Scientist: The target is a bacterial YdhR family protein: MSNTILQINFKFDMSKEEYLEMTRSAAEPIAQFRGCLWKIWLLNEAEQEAGGIYLFENARAVQEYLDSPIVGRMASHPRLSRFSLKTFASIDELTEITRGPVQDIHPAVV

The starting nanobody, numbered sequentially along its chain, is: QVQLVETGGGLVQPGGSLRLSCTASGFLSSDDLLTWYRQAPGKQRELVAVISNSGSNANYTDSVRGRFTISRDNTKNMVYLQMNSLKPEDTAVYYCNVLSGSSWGQGTQVTVSS

The predicted pose of the binder on its target:
Amino acid sequence: MSNTILQINFKFDMSKEEYLEMTRSAAEPIAQFRGCLWKIWLLNEAEQEAGGIYLFENARAVQEYLDSPIVGRMASHPRLSRFSLKTFASIDELTEITRGPVQDIHPAVV
Amino acid sequence: QVQLVETGGGLVQPGGSLRLSCTASGFLSSDDLLTWYRQAPGKQRELVAVISNSGSNANYTDSVRGRFTISRDNTKNMVYLQMNSLKPEDTAVYYCNVLSGSSWGQGTQVTVSS
Repeated sequence: MSNTILQINFKFDMSKEEYLEMTRSAAEPIAQFRGCLWKIWLLNEAEQEAGGIYLFENARAVQEYLDSPIVGRMASHPRLSRFSLKTFASIDELTEITRGPVQDIHPAVV
Repeated sequence: QVQLVETGGGLVQPGGSLRLSCTASGFLSSDDLLTWYRQAPGKQRELVAVISNSGSNANYTDSVRGRFTISRDNTKNMVYLQMNSLKPEDTAVYYCNVLSGSSWGQGTQVTVSS
């Protein structure tokens, strides 16, 4: 069973500095969210677009995250818009060939 | 892609109530949220309310908090907006959509006139 990837993108109608200040407090709650294995935080200042790529243990964990107040507050924020929410299974064989971090990989020797 | 049809709009006096309904058909992803937006003449479309897929978490824009309630019935792919204590400022075309949706239906007109 492959883990589940969640991809969220949106536009932000504020400066990069305002966005980073606003979203900083969400990092620890997301890191502690049950079933969230990691999140890569995304930013494109030129397009005023941000978001994340998340790895979750399974689709149930994604569902619980999307049901959470974390997502509810983001989704209702007046200066965020044009949301894209997509979920994927990882293609683990290919991802491992290109060394993508879709497993609980303990580095054997760095 | 979800197809959404809004109903229940109408003319109401200030202080009155309306209940809007949205029927979703086609693919309704469990990984999206459902929303109500509104657009008054000459203004940008604005979010009114959002509800999580399970219906357990709802959020509102400040101007409607305490007056409007979003809810959903997952067995029927329906979303509702109960609007109480309506004000003239609530006059708009109301649209329902998924949070990530880029296609809009016809909407339903709500007019609050004194």

Colleague: All structures and outcomes here are computed predictions, with no binding measurements behind them.

Scientist: Should I expect Ser30Phe + Asp32Tyr to leave binding intact, or change it?

Colleague: Change it, for the worse, in the prediction. In the binder's CDR1, Ser30 grazes target Gln63 and Leu66, and Asp32 grazes Leu66 and Leu85. Neither aromatic replacement finds a steady contact, and packing against target Thr87, Ala75 and Leu85 is lost elsewhere. The rings may disturb how the loop sits.

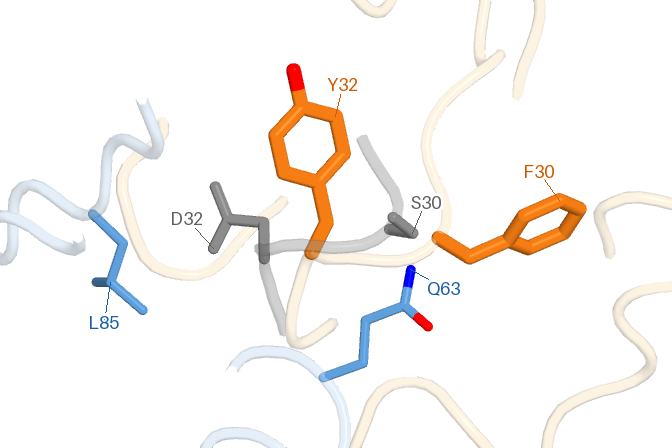
Ser30Phe + Asp32Tyr near target Gln63 and Leu85, with old side chains gray, new ones orange and target residues blue. Each close-up shows one of several predicted models, with close polar atoms joined by dashes; a bond that most other predictions lack is treated as absent in the text.

Scientist: What verdict would you give Ser30Asp + Ser54Asp?

Colleague: Very unfavourable; predicted binding drops sharply. Ser54, in CDR2, hydrogen-bonds to target Asp67, including through the backbone, whereas the variant has no reliable docked position. A carboxylate facing Asp67 would plausibly repel it, though Asp30 may contribute too.

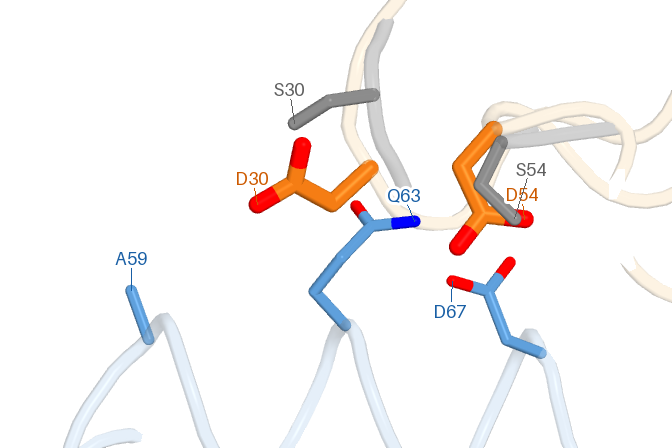
Ser30Asp + Ser54Asp laid onto the baseline pose, with target Ala59, Gln63 and Asp67.

Scientist: Is Val50Trp + Asn59Gln deleterious to binding?

Colleague: Yes, severely so in the model. These CDR2 residues rest on a target helix, Val50 against Ala75 and Ser76, and Asn59 against Gly72 and Ser76. Such small target residues allow a close approach that larger side chains could obstruct. The variant cannot be placed with confidence.

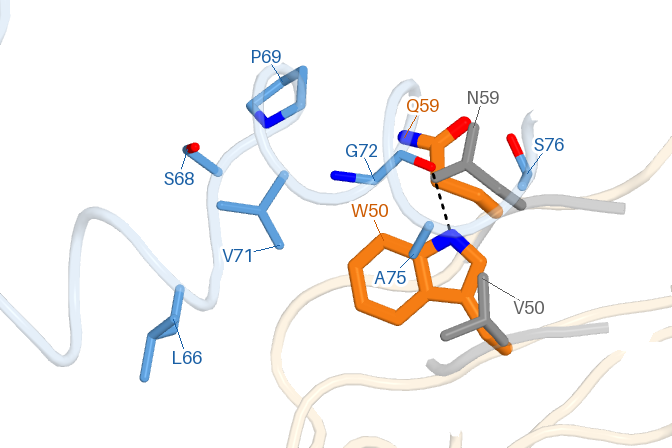
Val50Trp + Asn59Gln beside target Val71, Gly72, Ala75 and Ser76.

Scientist: Would Val50Ile + Leu99Arg preserve binding, or alter it?

Colleague: Alter it, much for the worse, with no dependable pose predicted. Leu99, in CDR3, sits against target Ala75, Phe83 and Leu85. Arginine would bring a charge into that hydrophobic patch, a likely cost, although the extra bulk of Ile50 cannot be cleared of blame.

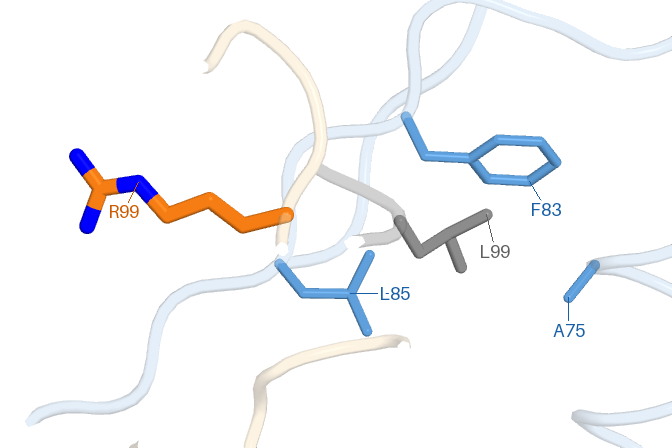
Leu99Arg laid onto the baseline pose, with target Ala75, Phe83 and Leu85.

Scientist: How would you judge Ser52Arg + Ser54Leu + Asn57Leu + Leu99Phe?

Colleague: Very unfavourably; expected binding falls a long way and the docking becomes uncertain. The CDR2 replacements remove the serine hydroxyls beside target Asp67 and change the lightly touching Asn57, while Phe99 puts a rigid ring where leucine fits. No single cause can be picked out.

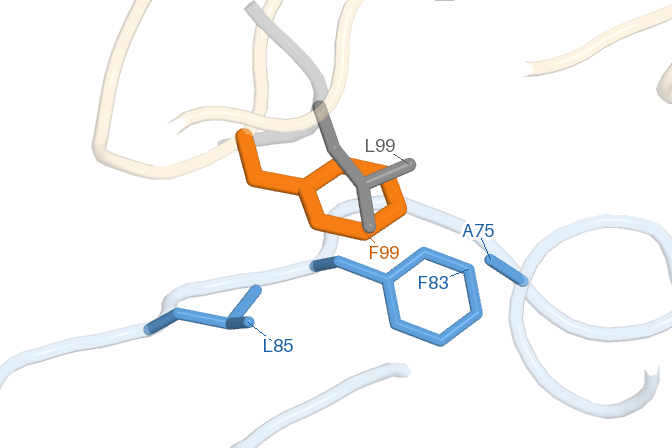
Leu99Phe with target Ala75, Phe83 and Leu85.

Scientist: Does Asp32Leu + Ser100Pro harm binding?

Colleague: Yes, the predicted harm is large, and no convincing complex emerges. Asp32 makes only glancing contact, while Ser100 in CDR3 lies against Ser84 on the target's strand. Proline restricts the backbone and removes its amide hydrogen, so it may distort CDR3; Leu32 could also unsettle CDR1.

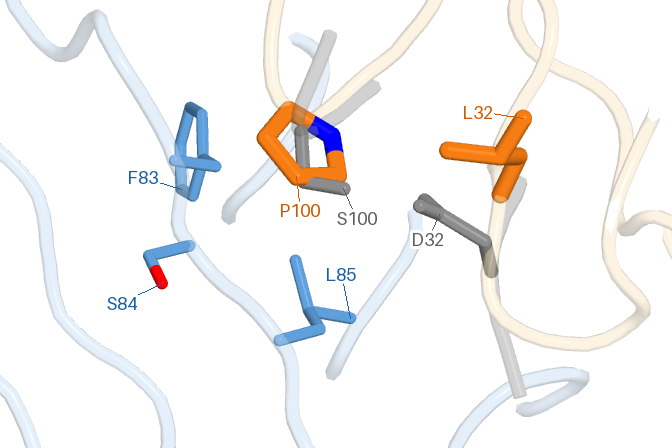
Asp32Leu + Ser100Pro near target Phe83, Ser84 and Leu85.

Scientist: Should I expect binding to change with Ser54Tyr + Ser100Glu?

Colleague: Yes, it is predicted to get much worse. Compact serines that meet target Asp67 and Ser84 give way to a bulky ring and a long acidic side chain. Either might be hard to accommodate, but the pose is too uncertain to say which.

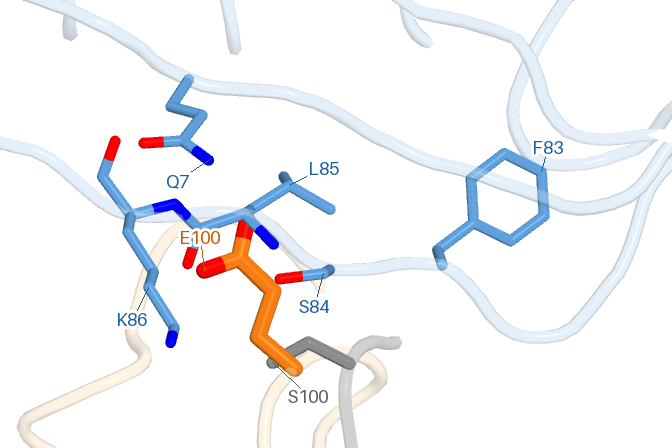
Ser100Glu laid onto the baseline pose, with target Gln7, Phe83, Ser84, Leu85 and Lys86.

Scientist: What is your verdict on Ser52Glu + Asn57Ser + Asn59Tyr + Leu99Asp?

Colleague: Strongly unfavourable; modelled binding goes down and the pose is unresolved. Glu52 would put an acid where serine hydrogen-bonds to target Asp67, Tyr59 could crowd Gly72, and Asp99 would bring charge to the hydrophobic patch. Any of these might hide the effect of the milder Ser57.

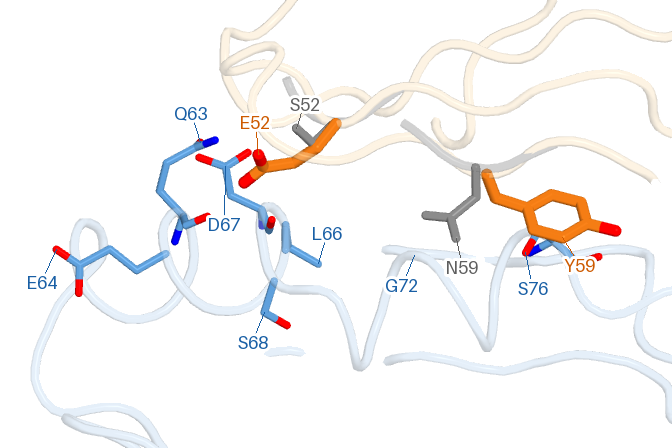
Ser52Glu and Asn59Tyr laid onto the baseline pose, with target residues including Asp67, Gly72 and Ser76.

Scientist: Is Val50Gln + Asn53Thr + Asn59Ser + Leu99Lys deleterious?

Colleague: Yes, heavily, according to the prediction, which yields no trustworthy placement. Val50 and Leu99 both cover target Ala75, and polar or charged replacements probably suit that surface poorly. Asn53, with its backbone hydrogen bond to Asp67, and Asn59 on the helix also change, so the blame cannot be divided.

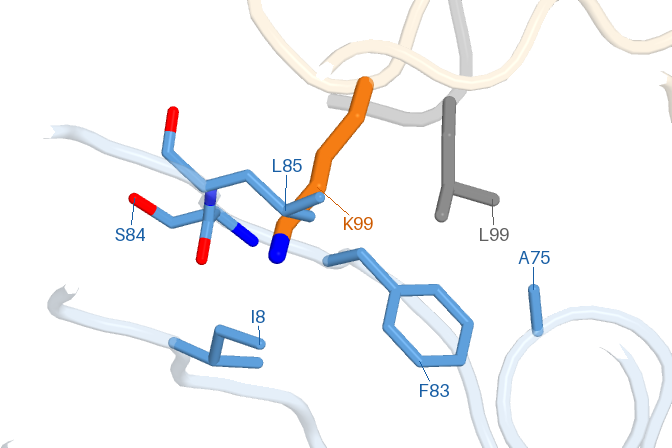
Leu99Lys laid onto the baseline pose, with target Ile8, Ala75, Phe83, Ser84 and Leu85.

Scientist: Would Asp31Ile + Ser54Thr leave binding intact, or change it?

Colleague: Leave it about intact, the model suggests. In CDR1, Asp31 hydrogen-bonds to target Thr87; Ile31 instead packs against Leu66, Leu85, Lys86 and Thr87. Thr54 retains a hydrogen bond to Asp67 and rests against it, but the backbone bond goes, as does Ser100's packing on Ser84. Gains and losses may cancel.

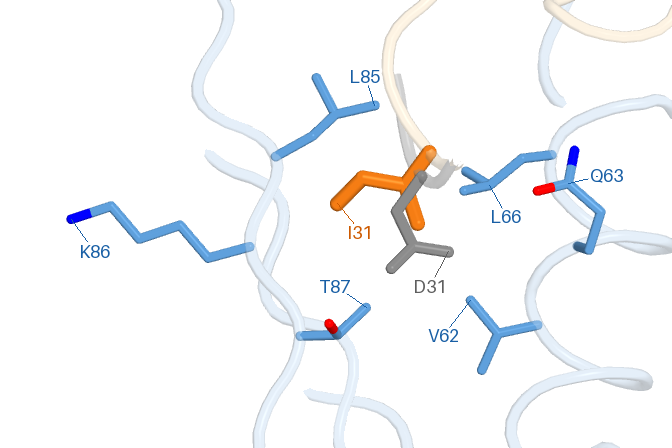
Asp31Ile with target residues including Leu66, Leu85, Lys86 and Thr87.

Scientist: What verdict does Asn59Arg + Leu99Phe get?

Colleague: Very unfavourable; computed binding falls steeply, without a credible pose. Arginine is much longer than the asparagine lying against target Gly72 and Ser76. Phenylalanine keeps position 99 hydrophobic, so shape may matter there too, but it never appears without other replacements.

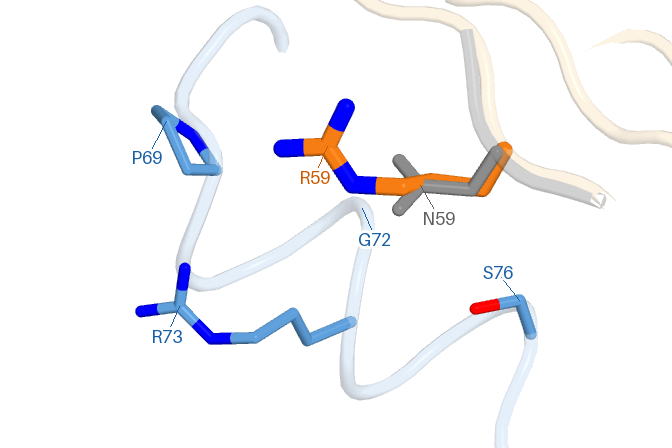
Asn59Arg laid onto the baseline pose, with target Pro69, Gly72, Arg73 and Ser76.

Scientist: Is Val50Ile + Asn57Asp detrimental?

Colleague: Yes, the predicted loss is large, and the binder finds no well-defined position. Isoleucine adds just one carbon against target Ala75 and Ser76, while Asp57 places a charge where asparagine skims Asp67, Ser68, Pro69 and Gly72. Crowding or repulsion is conceivable, but the contacts do not settle it.

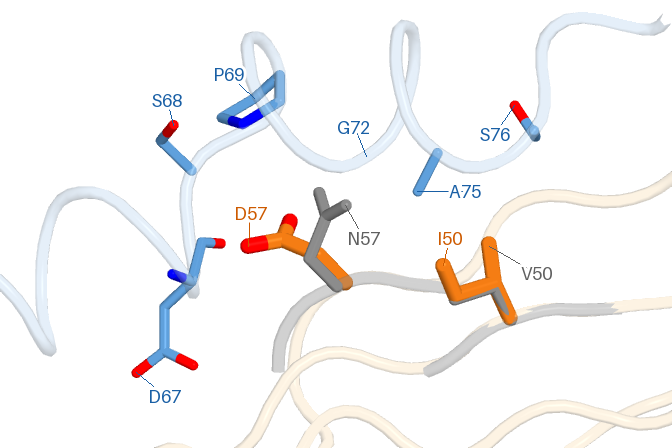
Val50Ile + Asn57Asp laid onto the baseline pose, with target Asp67, Ser68, Pro69, Gly72, Ala75 and Ser76.

Scientist: Should I expect Asp31Thr + Asn53Tyr to preserve binding, or change it?

Colleague: Change it, for the better, in the prediction, so this becomes the baseline. Thr31 gives up target Thr87 and packs against Leu66 and Leu85, which plausibly suit an uncharged residue. Tyr53 loses the backbone bond to Asp67 and only brushes it and Gln63.

Elsewhere, Ser30 now packs on target Gln63, and Ser100 swaps its Ser84 contact for a hydrogen bond to the Phe83 backbone, while binder Leu33 leaves Val71. The gain may reflect this wider adjustment, and neither replacement can claim it alone.

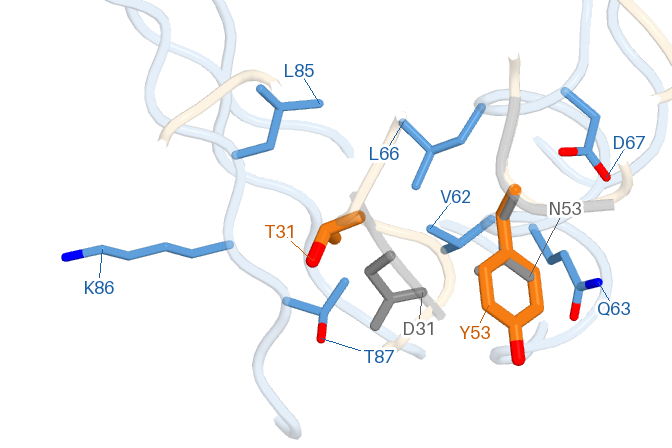
Asp31Thr + Asn53Tyr with target residues including Gln63, Leu66, Asp67, Leu85 and Thr87.

Scientist: How would you rate Thr31Gln + Ser52Tyr?

Colleague: Very unfavourable; predicted binding is far below the new baseline, and the docking is unreliable. Glutamine is longer and more polar than the threonine against target Leu66 and Leu85, and tyrosine may not fit where Ser52 nestles against Asp67.

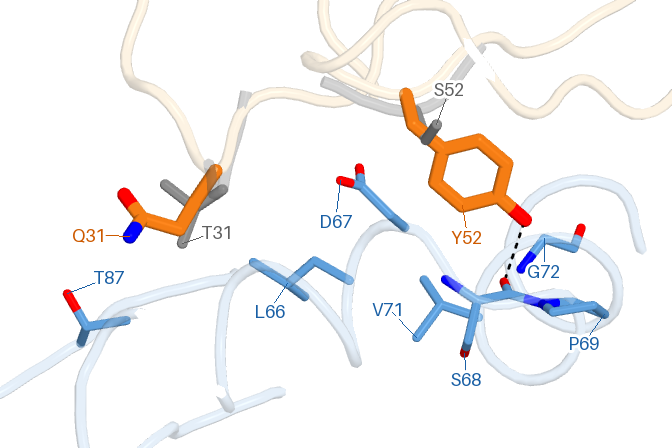
Thr31Gln + Ser52Tyr with target residues including Leu66, Asp67, Val71 and Thr87.

Scientist: Is Ser56Arg + Asn57Val deleterious?

Colleague: Yes, the model finds it deleterious. In CDR2, Ser56 scarcely reaches target Asp67, whereas Arg56 forms salt bridges with Glu64 and Asp67. Val57 turns asparagine's faint contacts into packing on Ser68 and Pro69. These look like gains, so the contacts do not explain the decline.

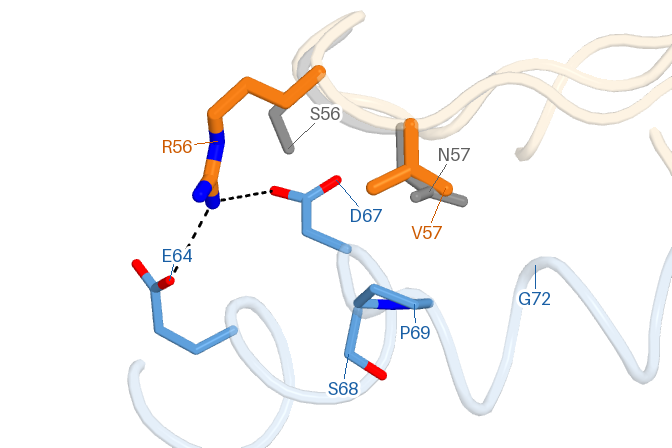
Ser56Arg + Asn57Val with target Glu64, Asp67, Ser68, Pro69 and Gly72.

Scientist: Would Ser52Gly + Tyr53Ser leave binding as it is?

Colleague: No, it is predicted to become far worse. Ser53 gains hydrogen bonds to target Gln63 and Asp67, and Asn57 bonds to the backbone of Asp67 and Ser68. But Gly52 hardly touches Asp67, and packing is lost between binder Ser30 and Gln63, Thr31 and Leu85, and Asn59 and Ser76. A more flexible CDR2 may gain local bonds at the expense of the overall fit.

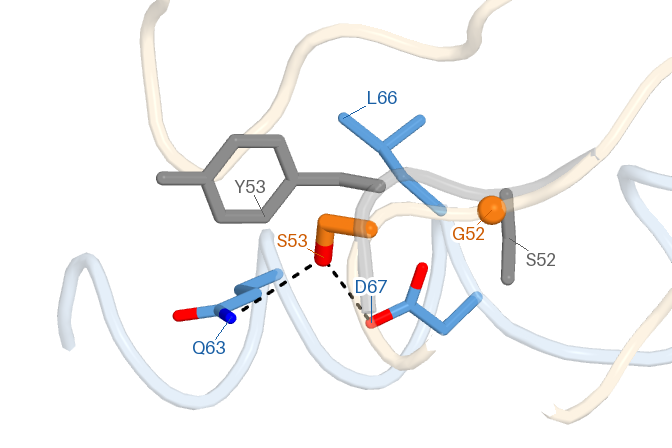
Ser52Gly + Tyr53Ser with target Gln63, Leu66 and Asp67.

Scientist: What verdict would you give Ser30Ile + Leu34Met + Ser56Arg + Asn57Asp?

Colleague: Favourable; predicted binding goes up, and these replacements are kept. Ile30 extends serine's contact with target Gln63 to the hydrophobic Val62 and Leu66. Arg56 again pairs with Glu64 and Asp67. Position 34 in CDR1 has no steady target contact before or after, and Asp57 skims the surface as asparagine does.

The same salt bridges appear in the weaker variant with Val57, so they do not guarantee a gain. Asp57 being tolerated here also points toward Ile50 in that earlier pairing, though the background differs.

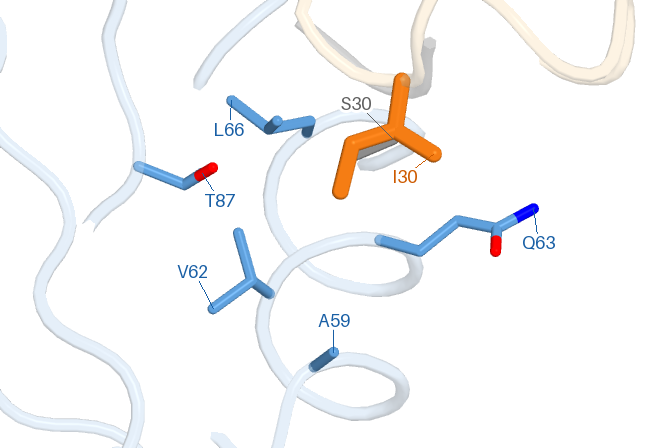
Ser30Ile with target Ala59, Val62, Gln63, Leu66 and Thr87.

Scientist: Which design comes out best overall?

Colleague: That last variant, carrying Ser30Ile + Asp31Thr + Leu34Met + Asn53Tyr + Ser56Arg + Asn57Asp. It is predicted to bind far better than the start, with a confidently modelled interface.

Its sequence is: QVQLVETGGGLVQPGGSLRLSCTASGFLSITDLMTWYRQAPGKQRELVAVISYSGRDANYTDSVRGRFTISRDNTKNMVYLQMNSLKPEDTAVYYCNVLSGSSWGQGTQVTVSS

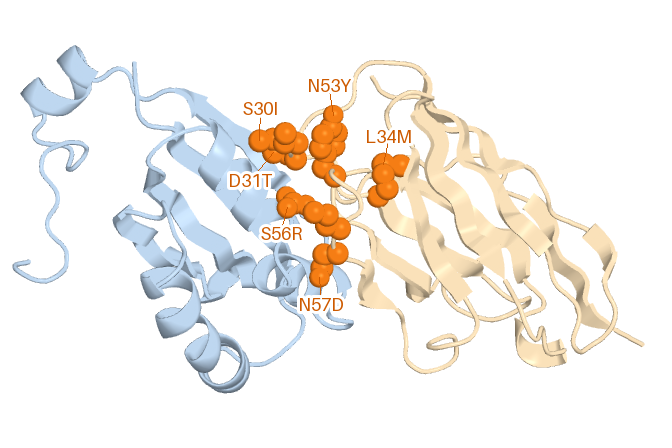
The whole final complex, with the target pale blue, the binder pale orange and side chains that differ from the start as orange spheres.

Scientist: So what does this target want from a binder?

Colleague: The predictions favour uncharged packing from CDR1, with Ile30 against target Val62, Gln63 and Leu66, and Thr31 against Leu85. Around target Asp67, they favour small hydroxyl-bearing residues at binder positions 52 and 54, with Arg56 reaching both Asp67 and Glu64 in the best design.

Along the target helix, they favour keeping Val50 on Ala75 and Ser76, framework Leu47 on Ser76, and Asn59 packed there and bonded to the Gly72 backbone. In CDR3, Leu99 covers the hydrophobic patch of Ala75, Phe83 and Leu85, and Ser100 bonds to the Phe83 backbone.

The changes to avoid are bulky or acidic residues at 52 and 54, glycine at 52, aromatics at 30 and 32, and replacing Val50, Asn59, Leu99 or Ser100. Every variant combines replacements, so each individual preference is an inference, and extra hydrogen bonds or salt bridges do not by themselves ensure better predicted binding.